One leucine stands out on this site: it sits on a target helix, and both helices of the starting binder rest against it. The target is PTS sugar transporter subunit IIA from an Alphaproteobacteria bacterium, possibly a single domain of it, and the binder is a 64-residue miniprotein. Every structure and binding effect described here comes from computation, not measurement.

Target sequence: MKGFVMLKDLTFDLVLTDLKAQTQRKSLREIAGTLAGASGLDPAVLARLFIYKEKRQRSAIGRGVAIVDLQSIRVVRPLLALAVLDHSVDFRAPDGRGVDLVAALLSPLKDGPVHLQKISGVSRLLRDDILCESLRMAKDPDAVRLLLMRPEQRLSAA

Starting binder: MTAEELEKEFSEQLKNLIESSLKEMKGMSGEEALIYLRHLLSVILDVKDNYRLEMAIVKAKEKQ

Computed backbone of the complex, before any changes:
Amino acid sequence: MKGFVMLKDLTFDLVLTDLKAQTQRKSLREIAGTLAGASGLDPAVLARLFIYKEKRQRSAIGRGVAIVDLQSIRVVRPLLALAVLDHSVDFRAPDGRGVDLVAALLSPLKDGPVHLQKISGVSRLLRDDILCESLRMAKDPDAVRLLLMRPEQRLSAA
Amino acid sequence: MTAEELEKEFSEQLKNLIESSLKEMKGMSGEEALIYLRHLLSVILDVKDNYRLEMAIVKAKEKQ
């Protein structure tokens, strides 16, 4: 009998599609703008922080995926977003592949262990090649959100 | 918040982060662990940056 793998539930607060950016910097600015709007932060400041962190440590993990994260004392509640980029963008990925899926997590400073648990869950979720291809083909945020829902979440939504 | 309270909060956050990280990495493949460690470093640096900024603010107020 194959073992059952228990994954922690991930709730994506934001889904972004139709992102036109063709460079990493513009992609990070678009994503940061949406996260800042949802959290009451200054969008220019958040964008500069994401770009600064990218220079220190690349966010791309391969297979067309990047995971961008930030903890700040100015953040009062966690926000997890999935962005589906219209273009494959150079994030200097270790496998040389351009990125078209970006997960972004913004958390209160006190959430360190939970923040890392969510990053691990996102990494495991986005190793599913069938899911990732479905996300890339989705046409709107509602379609992406449905693809990210666990079966039990879909039942409660009916 | 006093300088003492802030230092205690920072120390507790780092301690909890390290302890949970050791537990989380159990059973990870080498590839999985490398991705995790990259993000752990990112989080540690976030904590350090926030602490240094807030401590500078607190210490400036204590000298007024």
């Amino acid at each position: 009998m194959k073992g059952f793998v228990m994954l922690k539930d991930l709730t994506f607060d934001l889904v972004l599609t139709d992102l036109k950016a063709q460079t990493q910097r513009k992609s990070l600015r678009e994503i940061a703008g949406t996260l800042a709007g949802a959290s009451g932060l200054d969008p220019a400041v958040l964008a500069r922080l994401f770009i600064y962190k990218e220079k220190r440590q690349r966010s791309a993990i391969g297979r067309g995926v990047a995971i961008v994260d930030l903890q700040s004392i100015r953040v009062v509640r966690p926000l997890l977003a999935l962005a589906v980029l219209d273009h494959s963008v150079d994030f200097r990925a270790p496998d040389g592949r351009g990125v078209d899926l970006v997960a972004a997590l913004l958390s209160p400073l006190k959430d360190g262990p939970v923040h890392l648990q969510k990053i691990s869950g996102v990494s495991r979720l986005l190793r599913d090649d069938i899911l990732c291809e479905s996300l890339r083909m989705a046409k709107d945020p509602d379609a992406v959100r449905l693809l990210l829902m666990r079966p039990e979440q879909r039942l409660s939504a009916a | 918040m006093t300088a003492e309270e802030l230092e205690k909060e920072f120390s507790e956050q780092l301690k909890n982060l390290i302890e949970s990280s050791l537990k989380e990495m159990k059973g990870m493949s080498g590839e999985e662990a490398l991705i995790y460690l990259r993000h752990l470093l990112s989080v540690i640096l976030d904590v350090k940056d926030n602490y240094r900024l807030e401590m500078a603010i607190v210490k400036a107020k204590e000298k007024q």

That leucine is target Leu116. From there, the binder's second helix runs past a target strand bearing Asp69 and Gln71 and a helix bearing Lys53 and Arg56, ending its contacts near loop residues Ile73 and Arg74. Each trial mutates the incumbent, the best design so far, and is compared with it.

## Trial 1: Val43→His

Val43→His in the binder is predicted to give looser binding than the incumbent. Val43, on the second helix, packs against target Leu116. The variant has no reliable modelled pose, so its contacts are unknown, but a polar imidazole may be a poor substitute for a compact hydrocarbon here. Valine stays.

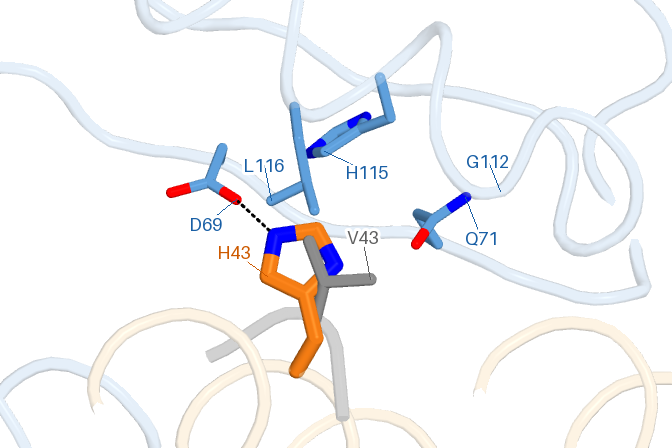
Val43→His, with the old side chain in gray, the new one in orange, and target Asp69, Gln71, His115 and Leu116 in blue. In every panel, a dashed line is a polar contact in that particular model; the discussion ignores those that don't recur across predictions.

## Trial 2: Asp46→Tyr

The Asp46→Tyr variant is predicted to bind far less strongly. Asp46, on the second helix, forms a salt bridge with target Lys53 and a hydrogen bond to the backbone of target Gln71, though it lies near the like-charged Asp69. The variant cannot be placed with confidence. A plausible reading is that the ring is too bulky so close to the strand, and the mutation is dropped.

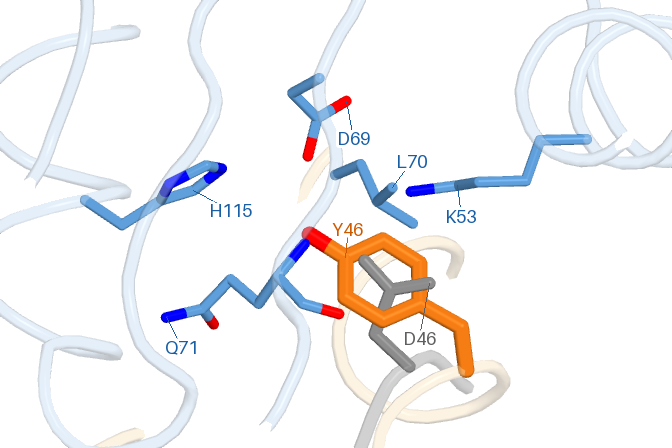
Asp46→Tyr, overlaid on the earlier pose, beside target Lys53, Asp69, Leu70 and Gln71.

## Trial 3: Ser42→Lys

Carrying Ser42→Lys, the binder is expected to bind worse than the incumbent. Ser42, a helical turn before Asp46, hydrogen-bonds to target Lys53 and Asp69. Lysine could in principle pair with that aspartate, but no dependable pose emerges to show what it does. Serine is retained.

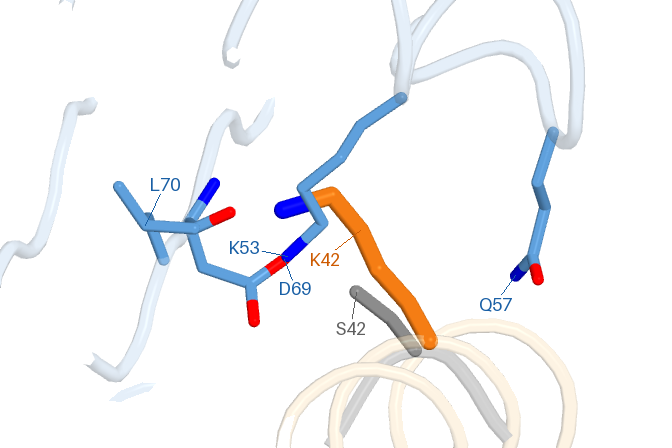
Ser42→Lys, overlaid on the earlier pose, near target Lys53, Gln57 and Asp69.

## Trial 4: Gln13→Ile and Asn50→Arg

The binder bearing Gln13→Ile and Asn50→Arg underperforms the incumbent in the prediction. Gln13, on the first helix, leans on target Leu109, while Asn50, on the second, hydrogen-bonds to the backbone of target Gln71 and Ile73. A long arginine might struggle to reproduce those close bonds, but the pose is uncertain and the two effects cannot be separated. Neither mutation is kept.

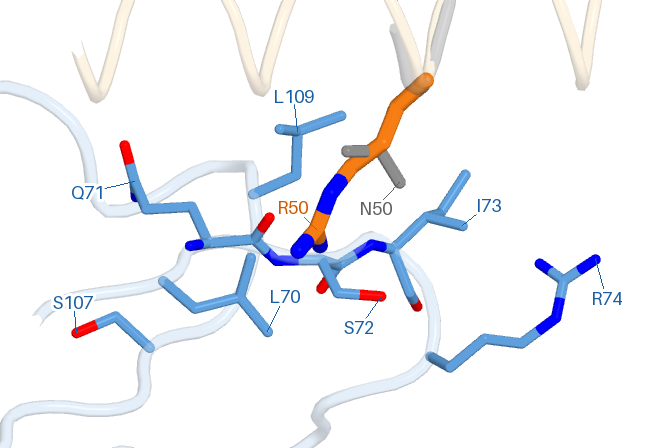
Asn50→Arg, overlaid on the earlier pose, with target Gln71, Ser72, Ile73, Arg74 and Leu109.

## Trial 5: Tyr36→Asn and Val43→Tyr

For Tyr36→Asn with Val43→Tyr, the computed effect on binding is about neutral. Both original residues pack against target Leu116. Asn36 only grazes it, while Tyr43 lies against target Gln71, Gly112 and His115 and hydrogen-bonds to the Gly112 backbone.

The binder shifts, and its first helix trades contacts with target Leu109, Gly112 and Pro113 for others with Ile73 and Arg74. Gains appear to offset losses, so a large residue at position 43 is possible, at least in this pairing and pose. The incumbent stands.

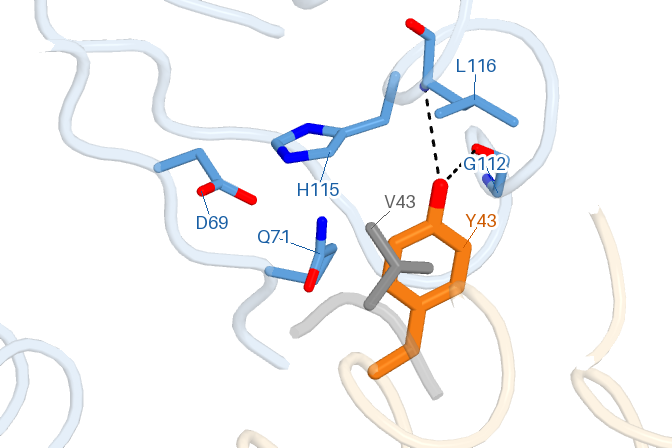
Val43→Tyr among target Gln71, Gly112, His115 and Leu116.

## Trial 6: Arg38→Thr and Asn50→Thr

Together, Arg38→Thr and Asn50→Thr produce much looser predicted binding. Arg38, on the second helix, packs against target Gln57 and hydrogen-bonds to it through the backbone, despite the nearby positive charge of target Arg58. Asn50 holds the end of the target strand. With no trustworthy pose, the loss cannot be assigned to either threonine, and the pair is discarded.

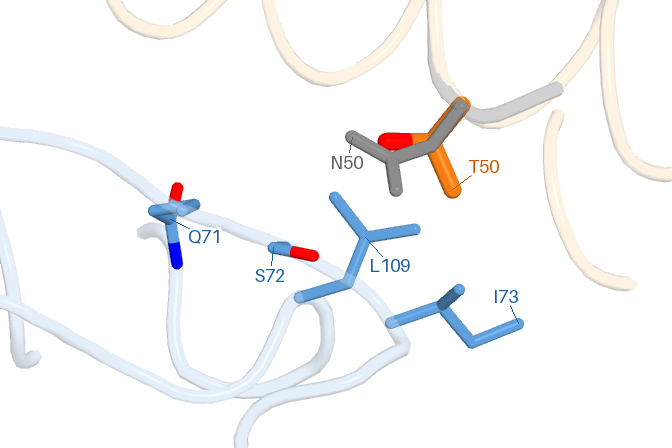
Asn50→Thr, overlaid on the earlier pose, beside target Gln71, Ser72, Ile73 and Leu109.

## Trial 7: Leu40→Phe

The Leu40→Phe variant is expected to bind about as strongly as the incumbent. Old and new side chains both pack from the second helix onto target Leu116. The larger ring finds no additional partner, which may be why it brings no gain. Leucine remains.

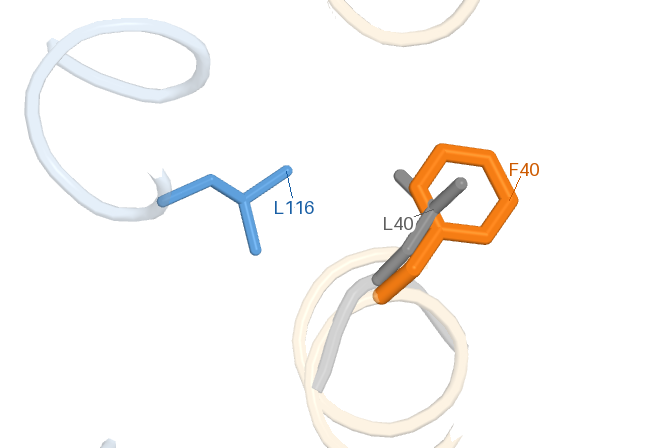
Leu40→Phe beside target Leu116.

## Trial 8: Phe10→Tyr

With Phe10→Tyr, the binder is predicted to bind better than the incumbent. Phe10, on the first helix, has no consistent contact with the target, whereas Tyr10 packs against target Leu109. Binder Asn50 also gains packing with target Ile73. The added hydroxyl may help settle the ring at this partly polar edge of the site. The variant becomes the incumbent.

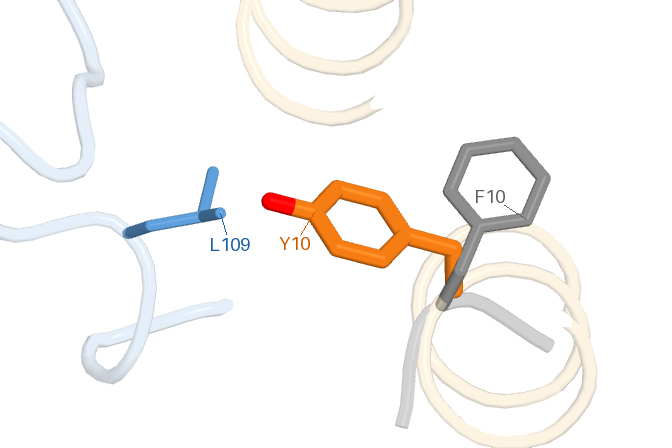
Phe10→Tyr beside target Leu109.

## Trial 9: Ile35→Leu and Asp46→Ser

The binder bearing Ile35→Leu and Asp46→Ser is computed to fall far short of the incumbent. Ile35, on the second helix, packs on target loop residue Ile61, but Leu35 only brushes target Ser123 and Arg127. Ser46 gives up the salt bridge to target Lys53 and the bond to the Gln71 backbone. Binder Arg38 also loses a hydrogen bond to the backbone of target Ala60. Contacts thin out in several places, so neither mutation can be singled out, and both are dropped.

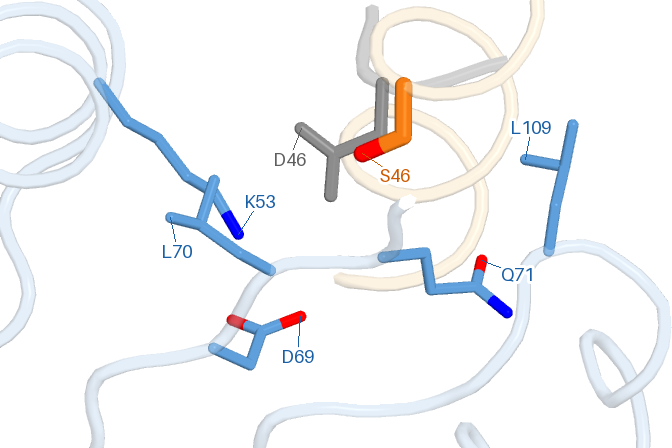
Asp46→Ser near target Lys53, Asp69, Gln71 and Leu109.

## Trial 10: Ser42→Arg

The predicted effect of Ser42→Arg is favorable for binding. In the incumbent, Ser42 hydrogen-bonds to target Lys53. Arg42 forms salt bridges with target Glu54 and Asp69, hydrogen-bonds to the Gln57 backbone, and packs along Lys53, Gln57 and Ser59.

These gains seem to outweigh the like charge of Lys53 and the hydrogen bonds that binder Gln13 and Arg38 lose. Lysine fared worse here, albeit before Tyr10 was present, which suggests that the guanidinium group's ability to engage several partners matters more than charge alone. Arg42 is carried forward.

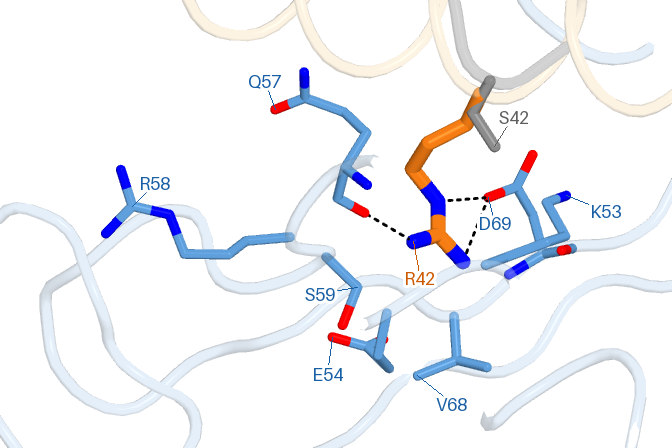
Ser42→Arg among target Lys53, Glu54, Gln57, Ser59 and Asp69.

## Trial 11: Arg42→Asn

Compared with the incumbent, Arg42→Asn gives looser modelled binding. Asn42 touches target Gln57 and hydrogen-bonds to Asp69, but the salt bridges and much of the packing disappear. Binder Gln13 and Arg38 each recover a hydrogen bond, apparently too little to replace arginine's reach. Arg42 stays.

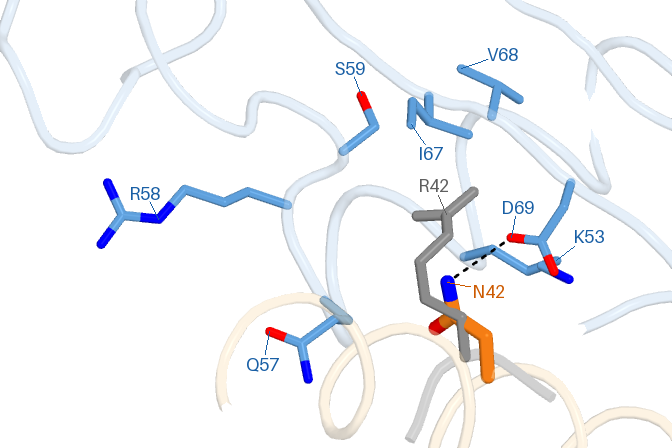
Arg42→Asn with target Lys53, Gln57, Ser59 and Asp69.

## Trial 12: Asp46→Gly and Asn50→Thr

The variant with Asp46→Gly and Asn50→Thr is predicted to bind more strongly. Gly46 scarcely meets the target, surrendering the Lys53 salt bridge but also ending the proximity of two negative charges at target Asp69. Thr50 keeps the hydrogen bond to the target Gln71 backbone and the packing on Ser72, while losing asparagine's other contacts. Binder Met1, Leu6 and Glu9 now gather on target Ile73, and Ile35 leaves target Ile61.

Smaller side chains may let the binder settle differently against the strand. Neither mutation is tested alone, and Thr50 was part of a much poorer pair in trial 6, so the credit belongs to the combination. Both enter the incumbent.

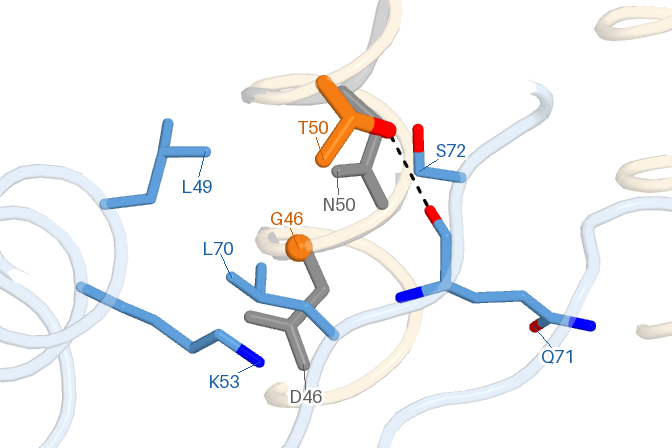
Asp46→Gly and Asn50→Thr, with the old binder overlaid on the new pose, beside target Lys53, Leu70, Gln71 and Ser72.

## Trial 13: Gln13→Leu and Arg52→Glu

Carrying Gln13→Leu and Arg52→Glu, the binder is expected to bind much like the incumbent. Position 13 exchanges packing on target Leu109 for Gln71 and Gly112. Glu52, on the second helix, removes a like-charge approach to target Arg56 but forms no lasting contact, and binder Lys48 now comes near that arginine. One repulsion seems to replace another, and the pair is not adopted.

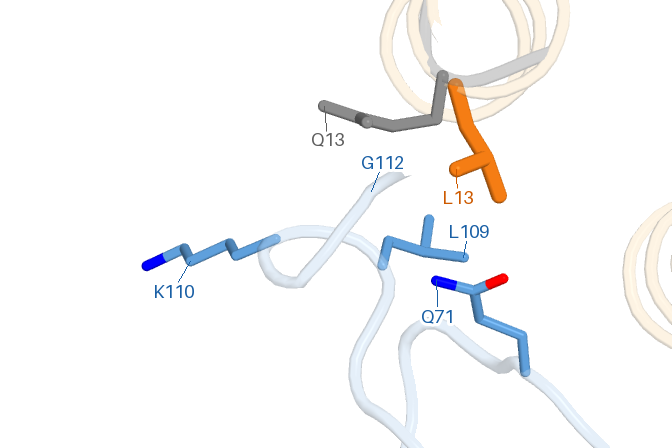
Gln13→Leu near target Gln71, Leu109 and Gly112.

## Trial 14: Val43→Ala

The binder bearing Val43→Ala is predicted to underperform the incumbent by a wide margin. Val43 packs on target His115 and Leu116, whereas alanine makes only glancing contact with Gln71 and Leu116. Losing two methyl groups probably leaves a gap in the middle of the interface, for which new packing by binder Gln13 and Val47 does not compensate. Valine is kept.

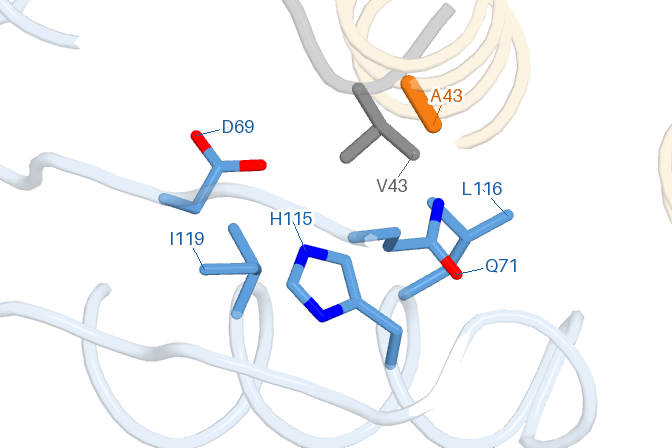
Val43→Ala with target Gln71, His115, Leu116 and Ile119.

## Trial 15: Leu40→Tyr

For Leu40→Tyr, the modelled effect on binding is roughly neutral. Tyrosine packs on target Leu116 just as leucine does, and its hydroxyl finds no target partner. Along with the phenylalanine result, this suggests that several large side chains cover the spot equally well. The incumbent is unchanged.

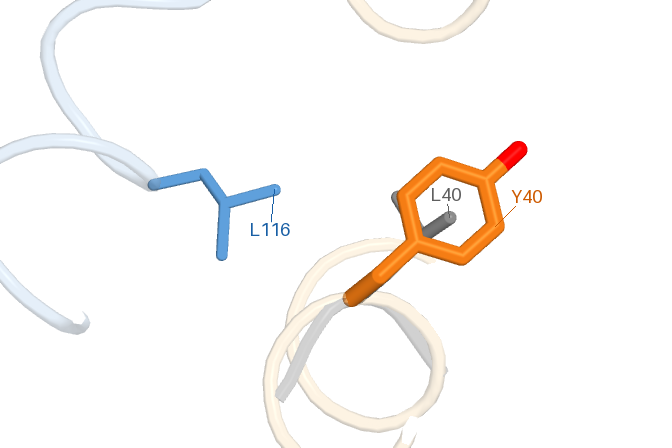
Leu40→Tyr beside target Leu116.

## Trial 16: Tyr36→Phe

Tyr36→Phe yields predicted binding about equivalent to the incumbent's. Either ring packs on target Leu116, so the hydroxyl appears dispensable. Elsewhere, binder Glu9 loses its contact with target Ile73 at no evident cost. Tyr36 remains.

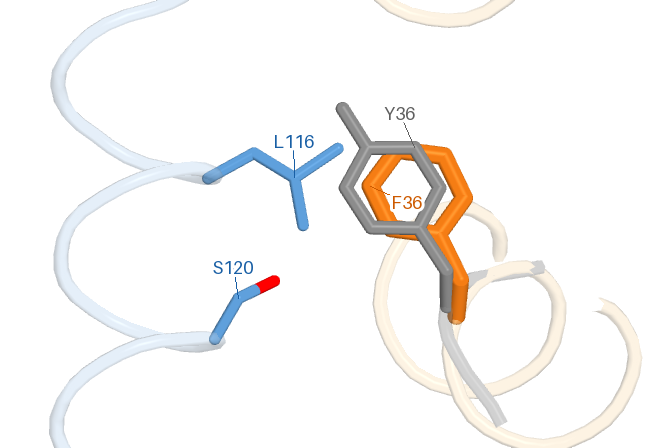
Tyr36→Phe near target Leu116 and Ser120.

## Trial 17: Glu9→Lys

The Glu9→Lys variant is expected to bind about as strongly as the incumbent. Glu9, on the first helix, rests on target Ile73, while lysine only skims Ile73 and Leu109. Neither forms a salt bridge in this pose, which may explain why reversing the charge matters so little. Glu9 stays.

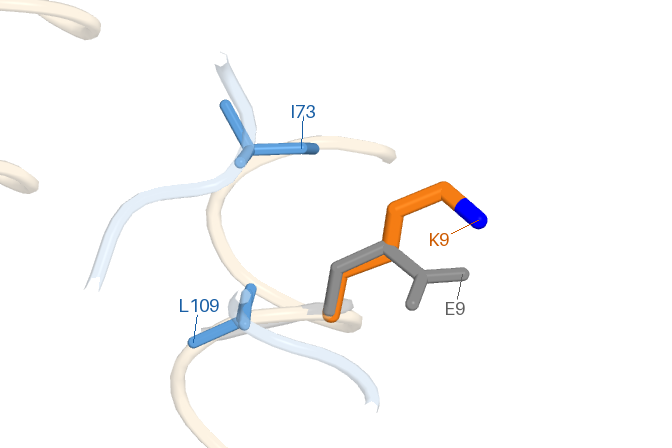
Glu9→Lys near target Ile73 and Leu109.

## Trial 18: Gly46→Glu

With Gly46→Glu, the binder is computed to bind far worse than the incumbent. Where glycine hardly touches the target, glutamate forms a salt bridge with Lys53, packs on Leu70 and hydrogen-bonds to the Gln71 backbone. However, the binder moves: Met1 and Leu6 leave target Ile73, and Tyr10 loses its hydrogen bond to that residue's backbone. Making room for glutamate seems to cost more than its bonds and the new first-helix contacts return. Glycine is retained.

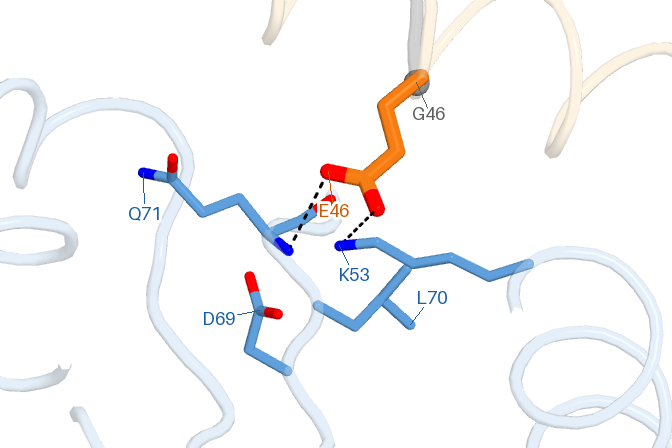
Gly46→Glu, with the old binder overlaid on the new pose, beside target Lys53, Asp69, Leu70 and Gln71.

## What the target wants

The best design is the one from trial 12, carrying Phe10→Tyr, Ser42→Arg, Asp46→Gly and Asn50→Thr. It is predicted to bind far better than the start, with a confidently modelled interface.

Final binder: MTAEELEKEYSEQLKNLIESSLKEMKGMSGEEALIYLRHLLRVILGVKDTYRLEMAIVKAKEKQ

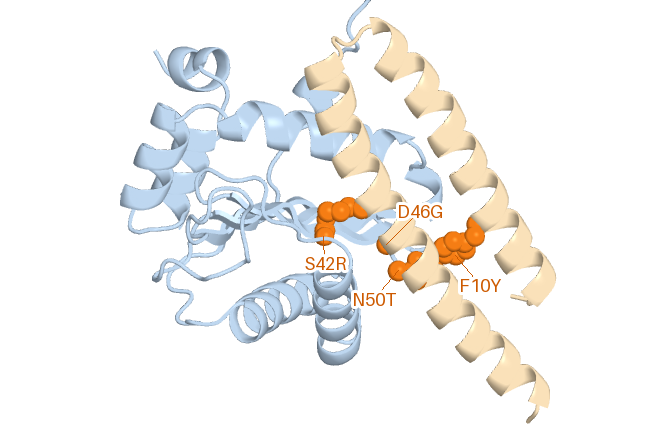
The whole final complex, with the target in pale blue, the binder in pale orange, and the side chains that differ from the start as orange spheres.

The predictions favor hydrophobic cover for target Leu116, supplied by binder Leu17, Tyr36, Leu40 and Val43. Position 36 accepts tyrosine or phenylalanine, and position 40 takes leucine or either ring. Position 43 is more demanding, with valine preferred over both alanine and histidine.

At position 42 they favor arginine. In the final model it packs along target Lys53, Gln57, Arg58 and Ser59 and bonds to the Gln57 backbone. Its earlier salt bridges are not seen there, so reach and hydrogen bonding may be its more durable contribution.

Along the target strand, the favored pairing is Gly46 with Thr50, which bonds to the Gln71 backbone. At position 10 tyrosine is preferred, packing on target Ile73 and Leu109 and bonding to the Ile73 backbone. Around the rim, binder Asp49 and Glu54 pair with target Arg56 and Arg74, though neither is mutated here.

The predictions argue against shrinking Val43, substituting lysine or asparagine for Arg42, or putting a side chain as large as tyrosine or glutamate at position 46, even one that gains a salt bridge.